Target: human ADAMTS7 (a disintegrin and metalloproteinase with thrombospondin motifs 7), peptidase M12B domain.

Target sequence: KWVETLVVADAKMVEYHGQPQVESYVLTIMNMVAGLFHDPSIGNPIHITIVRLVLLEDEEEDLKITHHADNTLKSFCKWQKSINMKGDAHPLHHDTAILLTRKDLCAAMNRPCETLGLSHVAGMCQPHRSCSINEDTGLPLAFTVAHELGHSFGIQHDGSGNDCEPVGKRPFIMSPQLLYDAAPLTWSRCSRQYITRFLDRGWGLCLDDPP

Starting minibinder: MKIIKVNDEEELKKFKEAGAKFLKLDGKPYYLLGLIEIKKGNKVEYRFFVSPLTEEEFEKLKKFYKKQ

Co-folded model of the target and the binder:
Amino acid sequence: KWVETLVVADAKMVEYHGQPQVESYVLTIMNMVAGLFHDPSIGNPIHITIVRLVLLEDEEEDLKITHHADNTLKSFCKWQKSINMKGDAHPLHHDTAILLTRKDLCAAMNRPCETLGLSHVAGMCQPHRSCSINEDTGLPLAFTVAHELGHSFGIQHDGSGNDCEPVGKRPFIMSPQLLYDAAPLTWSRCSRQYITRFLDRGWGLCLDDPP
Amino acid sequence: MKIIKVNDEEELKKFKEAGAKFLKLDGKPYYLLGLIEIKKGNKVEYRFFVSPLTEEEFEKLKKFYKKQ
């Protein structure tokens, strides 16, 4: 399976890292993400590639990136669909869109900002739902991106409706809790089962062949 | 993988309209892997993700896409 990605770094990202360093940084993050999806624990390798990298130096009029995670995801999903190529066979057509931001993402206006990422579960191959937002906290960003892509493939959290509760020394990528020092991360048996079922149901057809 | 700044507006237009997967930059052939866009207001700067090709590989790709 081949996932062609649009990766977007917002103005806060570009400002924080600076040019040209932000390009190298994003490529490093996405190489780490690609490595996680090639790990044997996922069952079948998933190839993650970048077809477009968009670096926004200023705010986009039609893309509202705020501290409210749900609103930001909604805005990003709408915006990314509007700039996608119309033909699935176009070299710049993307299967999923990934926002990287330095803004603190919050679940609610009146709560501490603790959300690191947000996506639509099983949204892969649905053009208006194949999108994720991810807060940049340094190199752990790669795990957030991989985690949200996992959700887009229909993978649930370990321990949520399954028997893969995180135990002991080695949390998996779909653990509900991020660990700063945990490396290397792999996929749990439950994560492998979820993505295998998603693909077996034919819900990943957009990742097989260009139309 | 090399990142190359695009200064050839004609090649960029051809790529955007036709979706060509290969191009020549300064006489050297490359296979296009993807595009970097740097947006500041209404201005956009482009760079290509590219993989070098031999002249033989480039000519084979040209013939293949002409048949399409």

All structures and outcomes here come from computational prediction, and none from an assay.

## Mutant 1: K21L

Q: Binder K21, in a loop, rests against target P91. What does K21L do?

A: The modelled interface holds steady, so the starting design remains the incumbent, the best so far and the basis of the next mutant. L21 still touches P91, and binder K39 gains a salt bridge to target E60. Leucine probably offers the proline ring the same kind of nonpolar surface as lysine's stem.

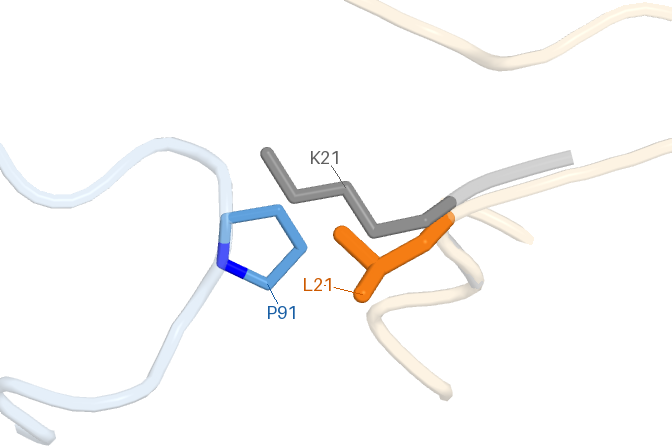
K21L beside target P91, with the old side chain gray, the new one orange and the target's residues blue. Throughout, dashed lines are the polar contacts of just the one model drawn; the description keeps to bonds found in a majority of the models.

## Mutant 2: I36V

Q: Binder I36, on strand 3, lies against target L53. Does trimming it with I36V matter?

A: The modelled interface is essentially unchanged, and the incumbent stays. V36 still reaches L53, and binder K39 again pairs with target E60. The smaller branched side chain seems sufficient for this hydrophobic contact.

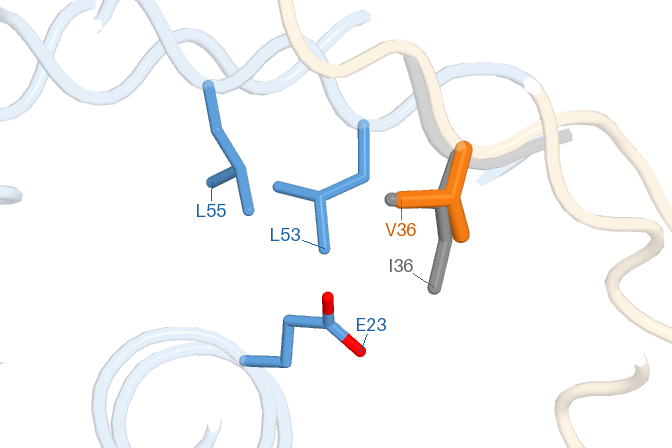
I36V with target E23, L53 and L55.

## Mutant 3: E37I

Q: On strand 3, binder E37 forms a salt bridge with target R52, touches V54 and shares backbone hydrogen bonds with L53 and L55. What follows from E37I?

A: The modelled interface stays level, so E37 is retained. I37 keeps the backbone bonds and lies against target R52 and V54. Nonpolar packing may compensate for the missing charge pair.

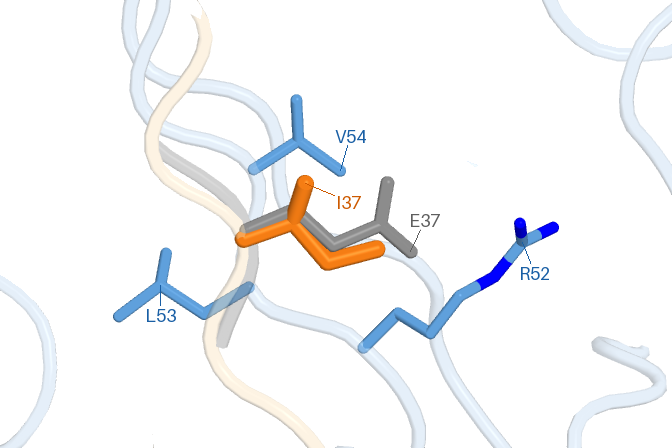
E37I with target R52, L53 and V54.

## Mutant 4: L35E

Q: Binder L35, also on strand 3, touches target L92 and makes backbone hydrogen bonds with V51 and L53. How does L35E fare?

A: There is no appreciable change in the modelled interface, and the mutation is set aside. E35 preserves all these contacts. Backbone pairing, which either residue can supply, probably matters more here than the side chain.

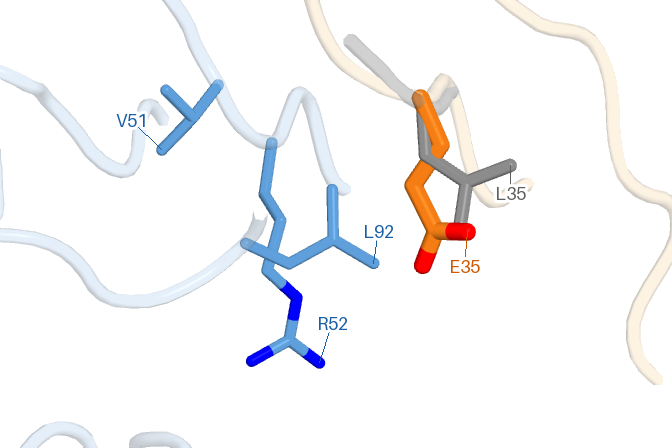
L35E with target V51, R52 and L92.

## Mutant 5: I38L

Q: Binder I38, on strand 3, contacts target L55 and E57. What happens with I38L?

A: The modelled interface is about the same, and I38 stays. L38 keeps both partners and also reaches target Q19, a contact that apparently adds little.

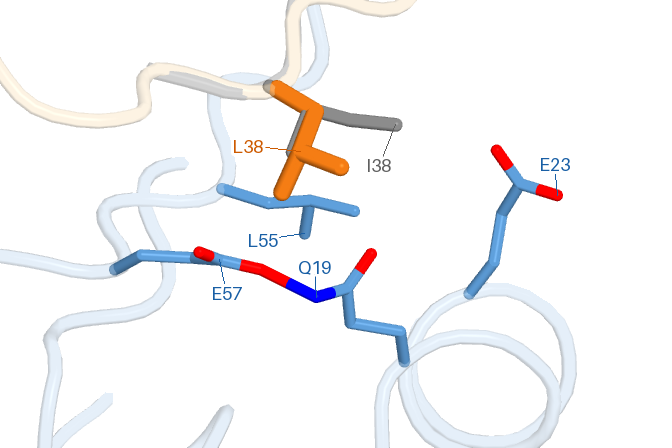
I38L with target Q19, E23, L55 and E57.

## Mutant 6: I36F

Q: I36F puts an aromatic ring where binder I36 meets target L53. What is the effect?

A: The modelled interface deteriorates, and the incumbent stands. The mutant cannot be placed reliably on the target, so its contacts are unknown. Since isoleucine and valine both fit, phenylalanine may be too bulky for this spot.

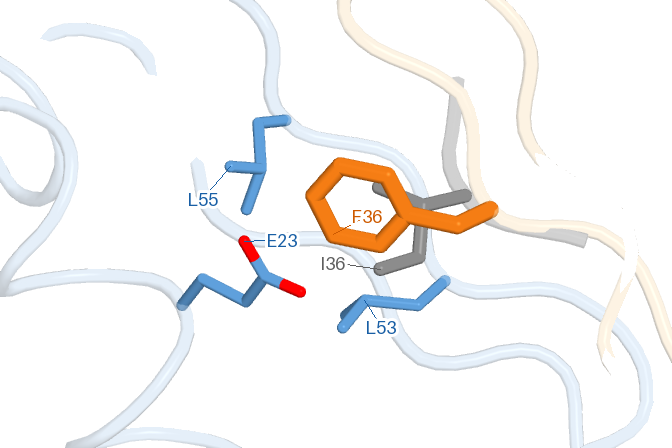
I36F with target E23, L53 and L55.

## Mutant 7: K16S

Q: Binder K16, in helix 1, hydrogen-bonds through its backbone to target H90. What does K16S change?

A: The modelled interface hardly moves, and serine is not adopted. S16 makes the same backbone bond, suggesting that lysine's length and charge contribute little.

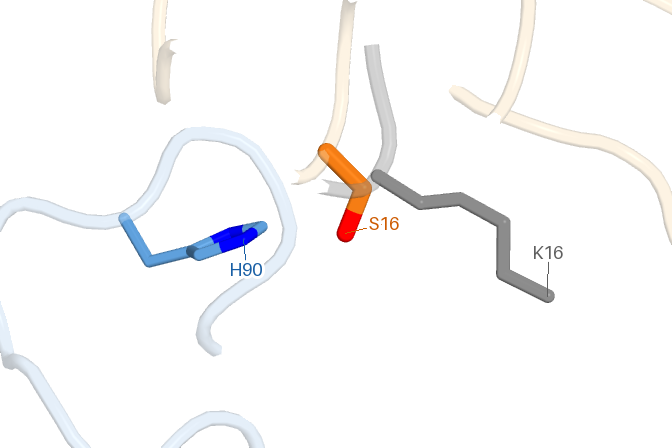
K16S with target H90.

## Mutant 8: R47V

Q: Binder R47, on strand 4, forms a salt bridge with target E23. How does R47V compare?

A: With valine the modelled interface deteriorates, so R47 remains. No dependable arrangement of the complex emerges. Losing the salt bridge is one possible cause, but this mutant alone cannot separate arginine's removal from valine's arrival.

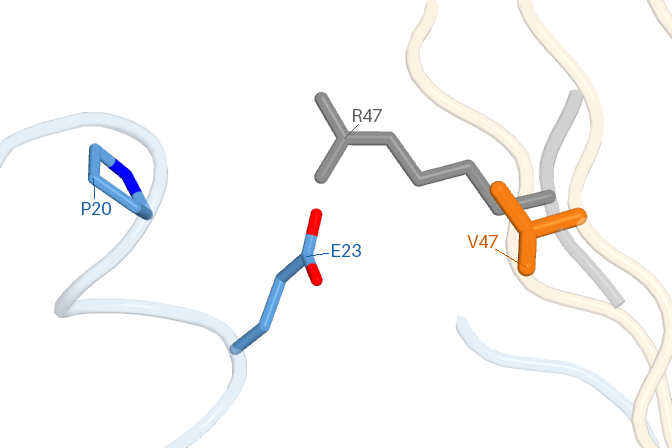
R47V with target P20 and E23.

## Mutant 9: K16L

Q: Binder K16 meets the target through its backbone bond to H90. What comes of K16L?

A: The modelled interface improves slightly, making this the new incumbent. L16 trades the H90 bond for contact with target L92, which binder F15 no longer touches. Leucine against leucine is a plausible hydrophobic source of the small gain. Binder K39 also pairs with target E60, but that happened in neutral mutants too.

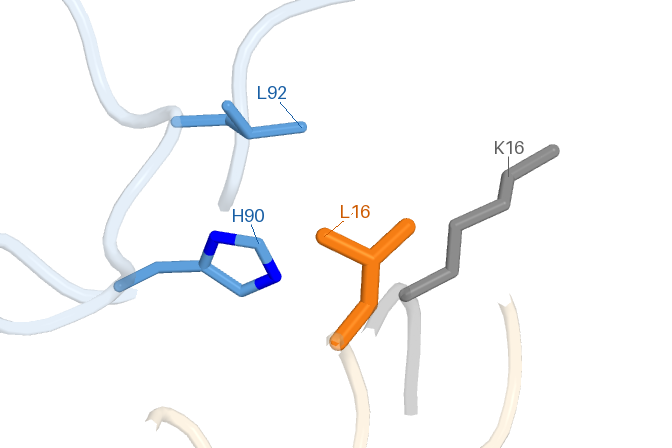
K16L with target H90 and L92.

## Mutant 10: G19M

Q: Binder G19, in a loop, only grazes target P91. What does adding a side chain through G19M do?

A: It leaves the modelled interface much as it was, and glycine stays. M19 lies against target H90 and P91, while binder K21 loses a salt bridge it makes to target E4 in the incumbent. These changes may cancel, or both may be minor.

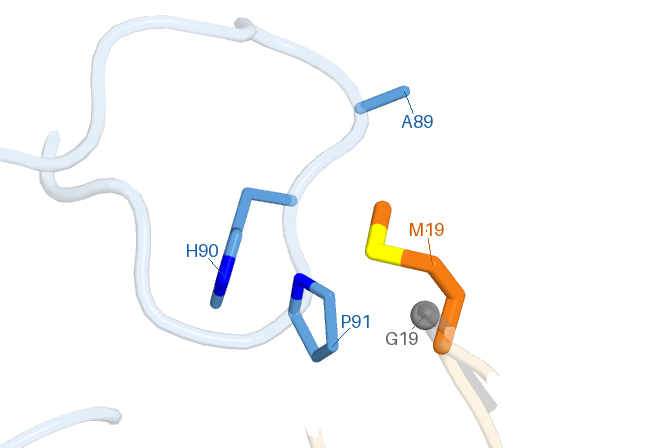
G19M with target A89, H90 and P91.

## Mutant 11: K40N

Q: Binder K40, at the end of strand 3, leans on target E57. Does K40N make a difference?

A: The modelled interface is little changed, so K40 is kept. N40 still touches E57, suggesting that the contact needs no positive charge. Binder G41 loses its backbone bond to target D58, and binder L16 its contact with target L92, at no evident cost.

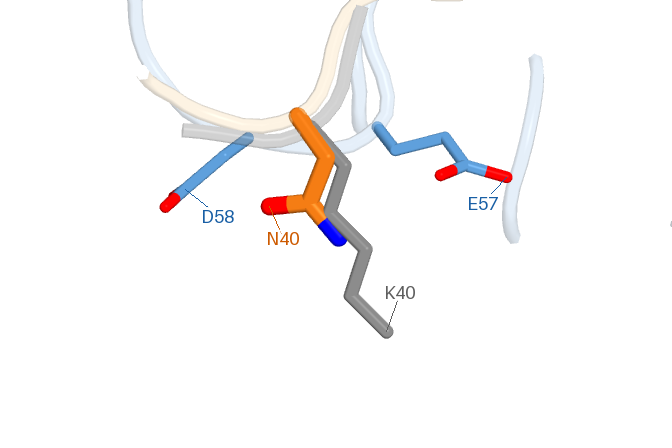
K40N with target E57 and D58.

## Mutant 12: K21F

Q: In the incumbent, binder K21 pairs with target E4 and touches P91 and P211. What is the result of K21F?

A: The modelled interface deteriorates, and the mutation is dropped. Of those partners, F21 keeps only P91. The E4 bridge also vanished harmlessly in mutants 10 and 11, so its loss is unlikely to be the whole cause. As leucine was tolerated earlier, the rigid ring may simply fit poorly.

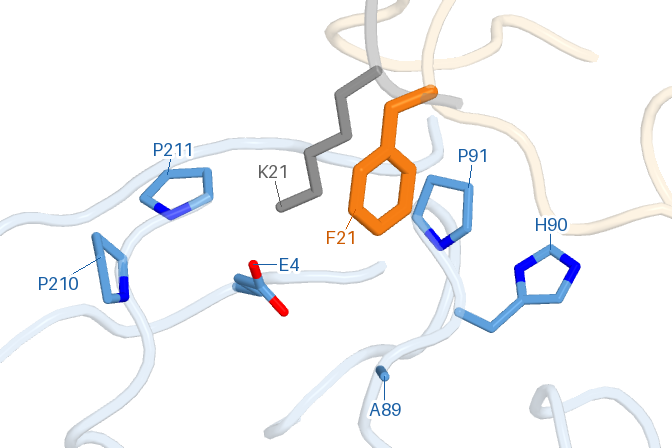
K21F with target E4, H90, P91 and P211 among the residues drawn.

## Mutant 13: R47E

Q: R47E reverses the charge of binder R47, the salt-bridge partner of target E23. How does the design respond?

A: The modelled interface improves, and R47E joins K16L in the incumbent. E47 sits near target E23, where like charges would ordinarily repel, so the contacts do not explain the gain. The salt bridge is evidently dispensable, which points to valine itself as the trouble in R47V.

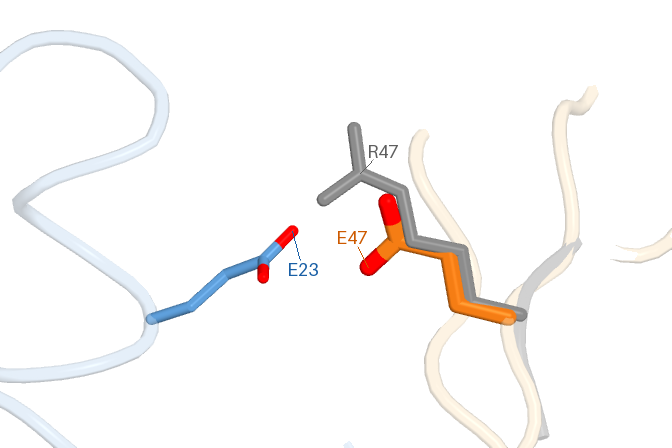
R47E with target E23.

## Mutant 14: A20V, Y30F and E47A

Q: Binder A20, in a loop, brushes target P91; binder Y30, on strand 3, has no consistent target contact; and binder E47 lies near target E23. What do A20V, Y30F and E47A do together?

A: The modelled interface comes out about even, and none is carried forward. None of the new residues touches the target consistently. Position 47 may not need a negative charge, although the accompanying mutations could mask an effect.

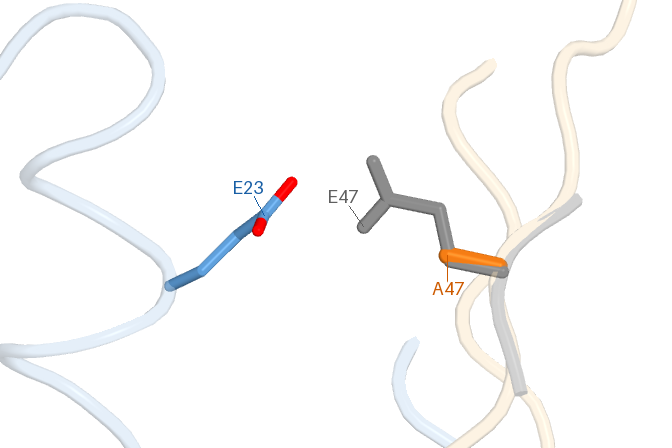
E47A with target E23.

## Mutant 15: E11F, Y30F and E37T

Q: Binder E11, in helix 1, and Y30 lack stable target contacts, while binder E37 pairs with target R52, touches V54 and bonds to the backbone of L53 and L55. What happens with E11F, Y30F and E37T?

A: The modelled interface deteriorates sharply, and all three are discarded. No trustworthy complex is available to inspect. E37T is a natural suspect given its location, but E37I was tolerated, and E11F could disturb the binder's helix. No single mutation can be blamed.

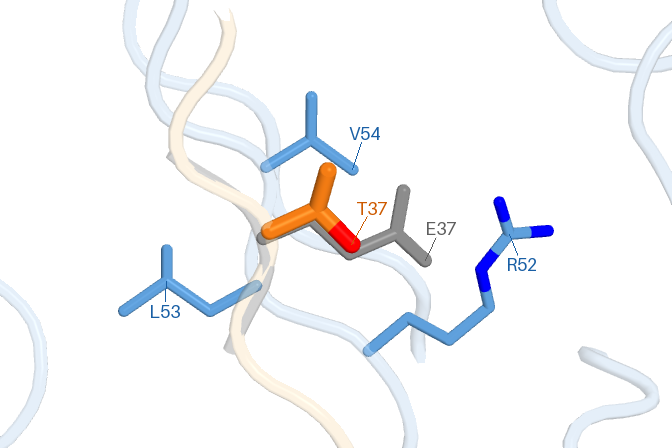
E37T with target R52, L53 and V54.

## Mutant 16: E9P

Q: Binder E9, in helix 1, makes no lasting contact with the target. What does E9P do?

A: The modelled interface holds its level, and E9 stays. P9 does not engage the target either. Proline often breaks helices, but is probably tolerated this near the start of one.

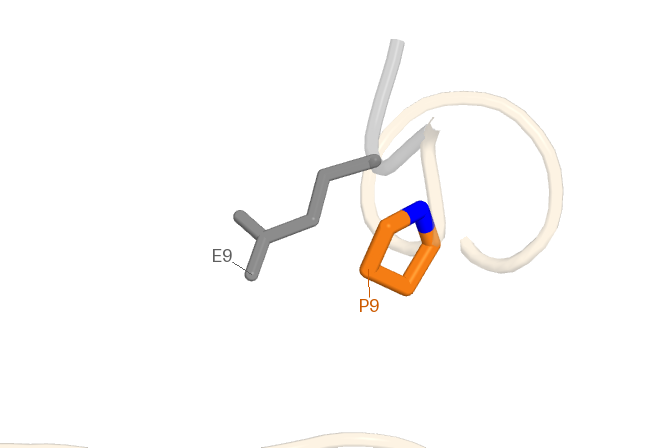
E9P, with the old binder laid onto the new pose and no target residue near enough to draw.

## Mutant 17: E47V

Q: Binder E47 sits close to the like-charged target E23. What follows from making it nonpolar with E47V?

A: The modelled interface deteriorates greatly, so E47 stays. As with R47V, the binder has no reliable placement. Arginine, glutamate and, in a combined mutant, alanine are all accommodated, so valine's branching next to the backbone may be the problem.

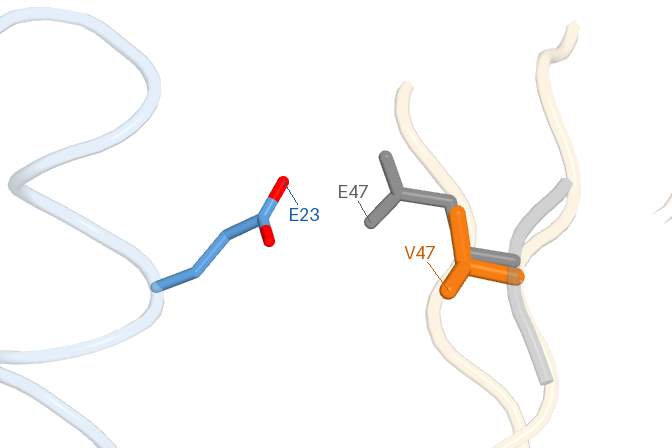
E47V with target E23.

## Mutant 18: I38L

Q: Binder I38 still contacts target L55 and E57. How does I38L fare with K16L and R47E present?

A: The modelled interface deteriorates slightly, and isoleucine is retained. L38 again adds target Q19, while binder K21 loses its bridge to target E4. Both changes also occur in neutral mutants, so neither clearly explains the dip.

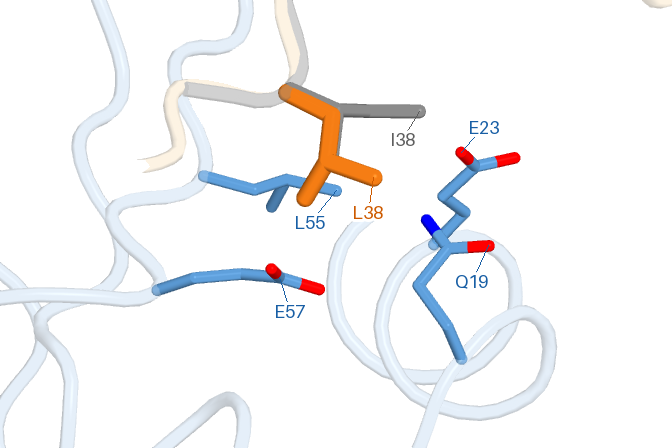
I38L with target Q19, E23, L55 and E57.

## Mutant 19: L23I, F49M and T54S

Q: Binder F49, on strand 4, rests on target L27, whereas binder L23 (strand 2) and T54 (a loop) have no regular target contact. What is the combined effect of L23I, F49M and T54S?

A: The modelled interface improves, and all three enter the incumbent. M49 contacts target I50 instead of L27, while binder I23 and S54 remain unengaged. Flexible methionine may suit this hydrophobic surface, but the other mutations could adjust the fold, so the credit belongs to the set.

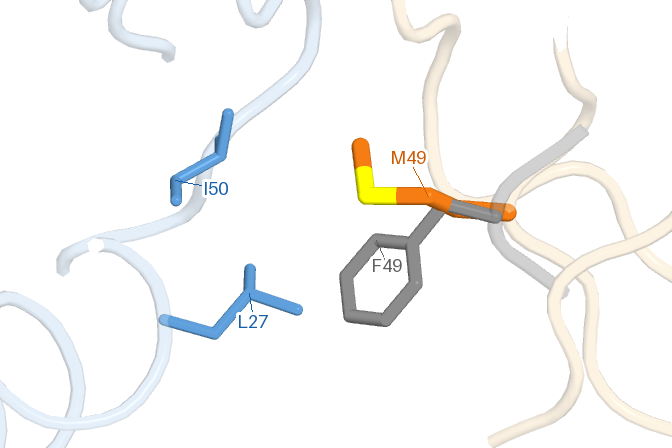
F49M with target L27 and I50.

## What this target wants

The best design overall carries K16L, L23I, R47E, F49M and T54S: MKIIKVNDEEELKKFLEAGAKFIKLDGKPYYLLGLIEIKKGNKVEYEFMVSPLSEEEFEKLKKFYKKQ

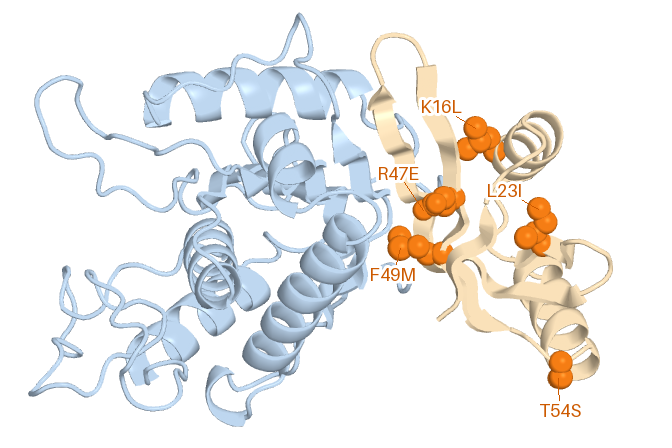
The final complex, with the target pale blue, the binder pale orange and side chains that differ from the start as orange spheres.

The final modelled interface is far better than the starting one, though it is predicted with only moderate confidence.

The predictions favor a binder strand that pairs with the target's own, with binder positions 35, 37 and 39 bonding to the backbone of target V51, L53, L55 and E57. Side chains at binder positions 35 and 37 have some latitude. Between the bonded positions, moderately sized aliphatic residues suit target L53 and L55: isoleucine or valine at 36, and isoleucine at 38.

Around this strand, the predictions favor leucine at binder position 16 by a small margin, near target L92, and lysine at 21, near target P91 and E4. They prefer glutamate to arginine at 47, despite target E23 nearby. Methionine at 49, against target I50, is supported only in company with L23I and T54S.

They argue against phenylalanine at binder positions 21 and 36, valine at 47, and the combination of E11F, Y30F and E37T.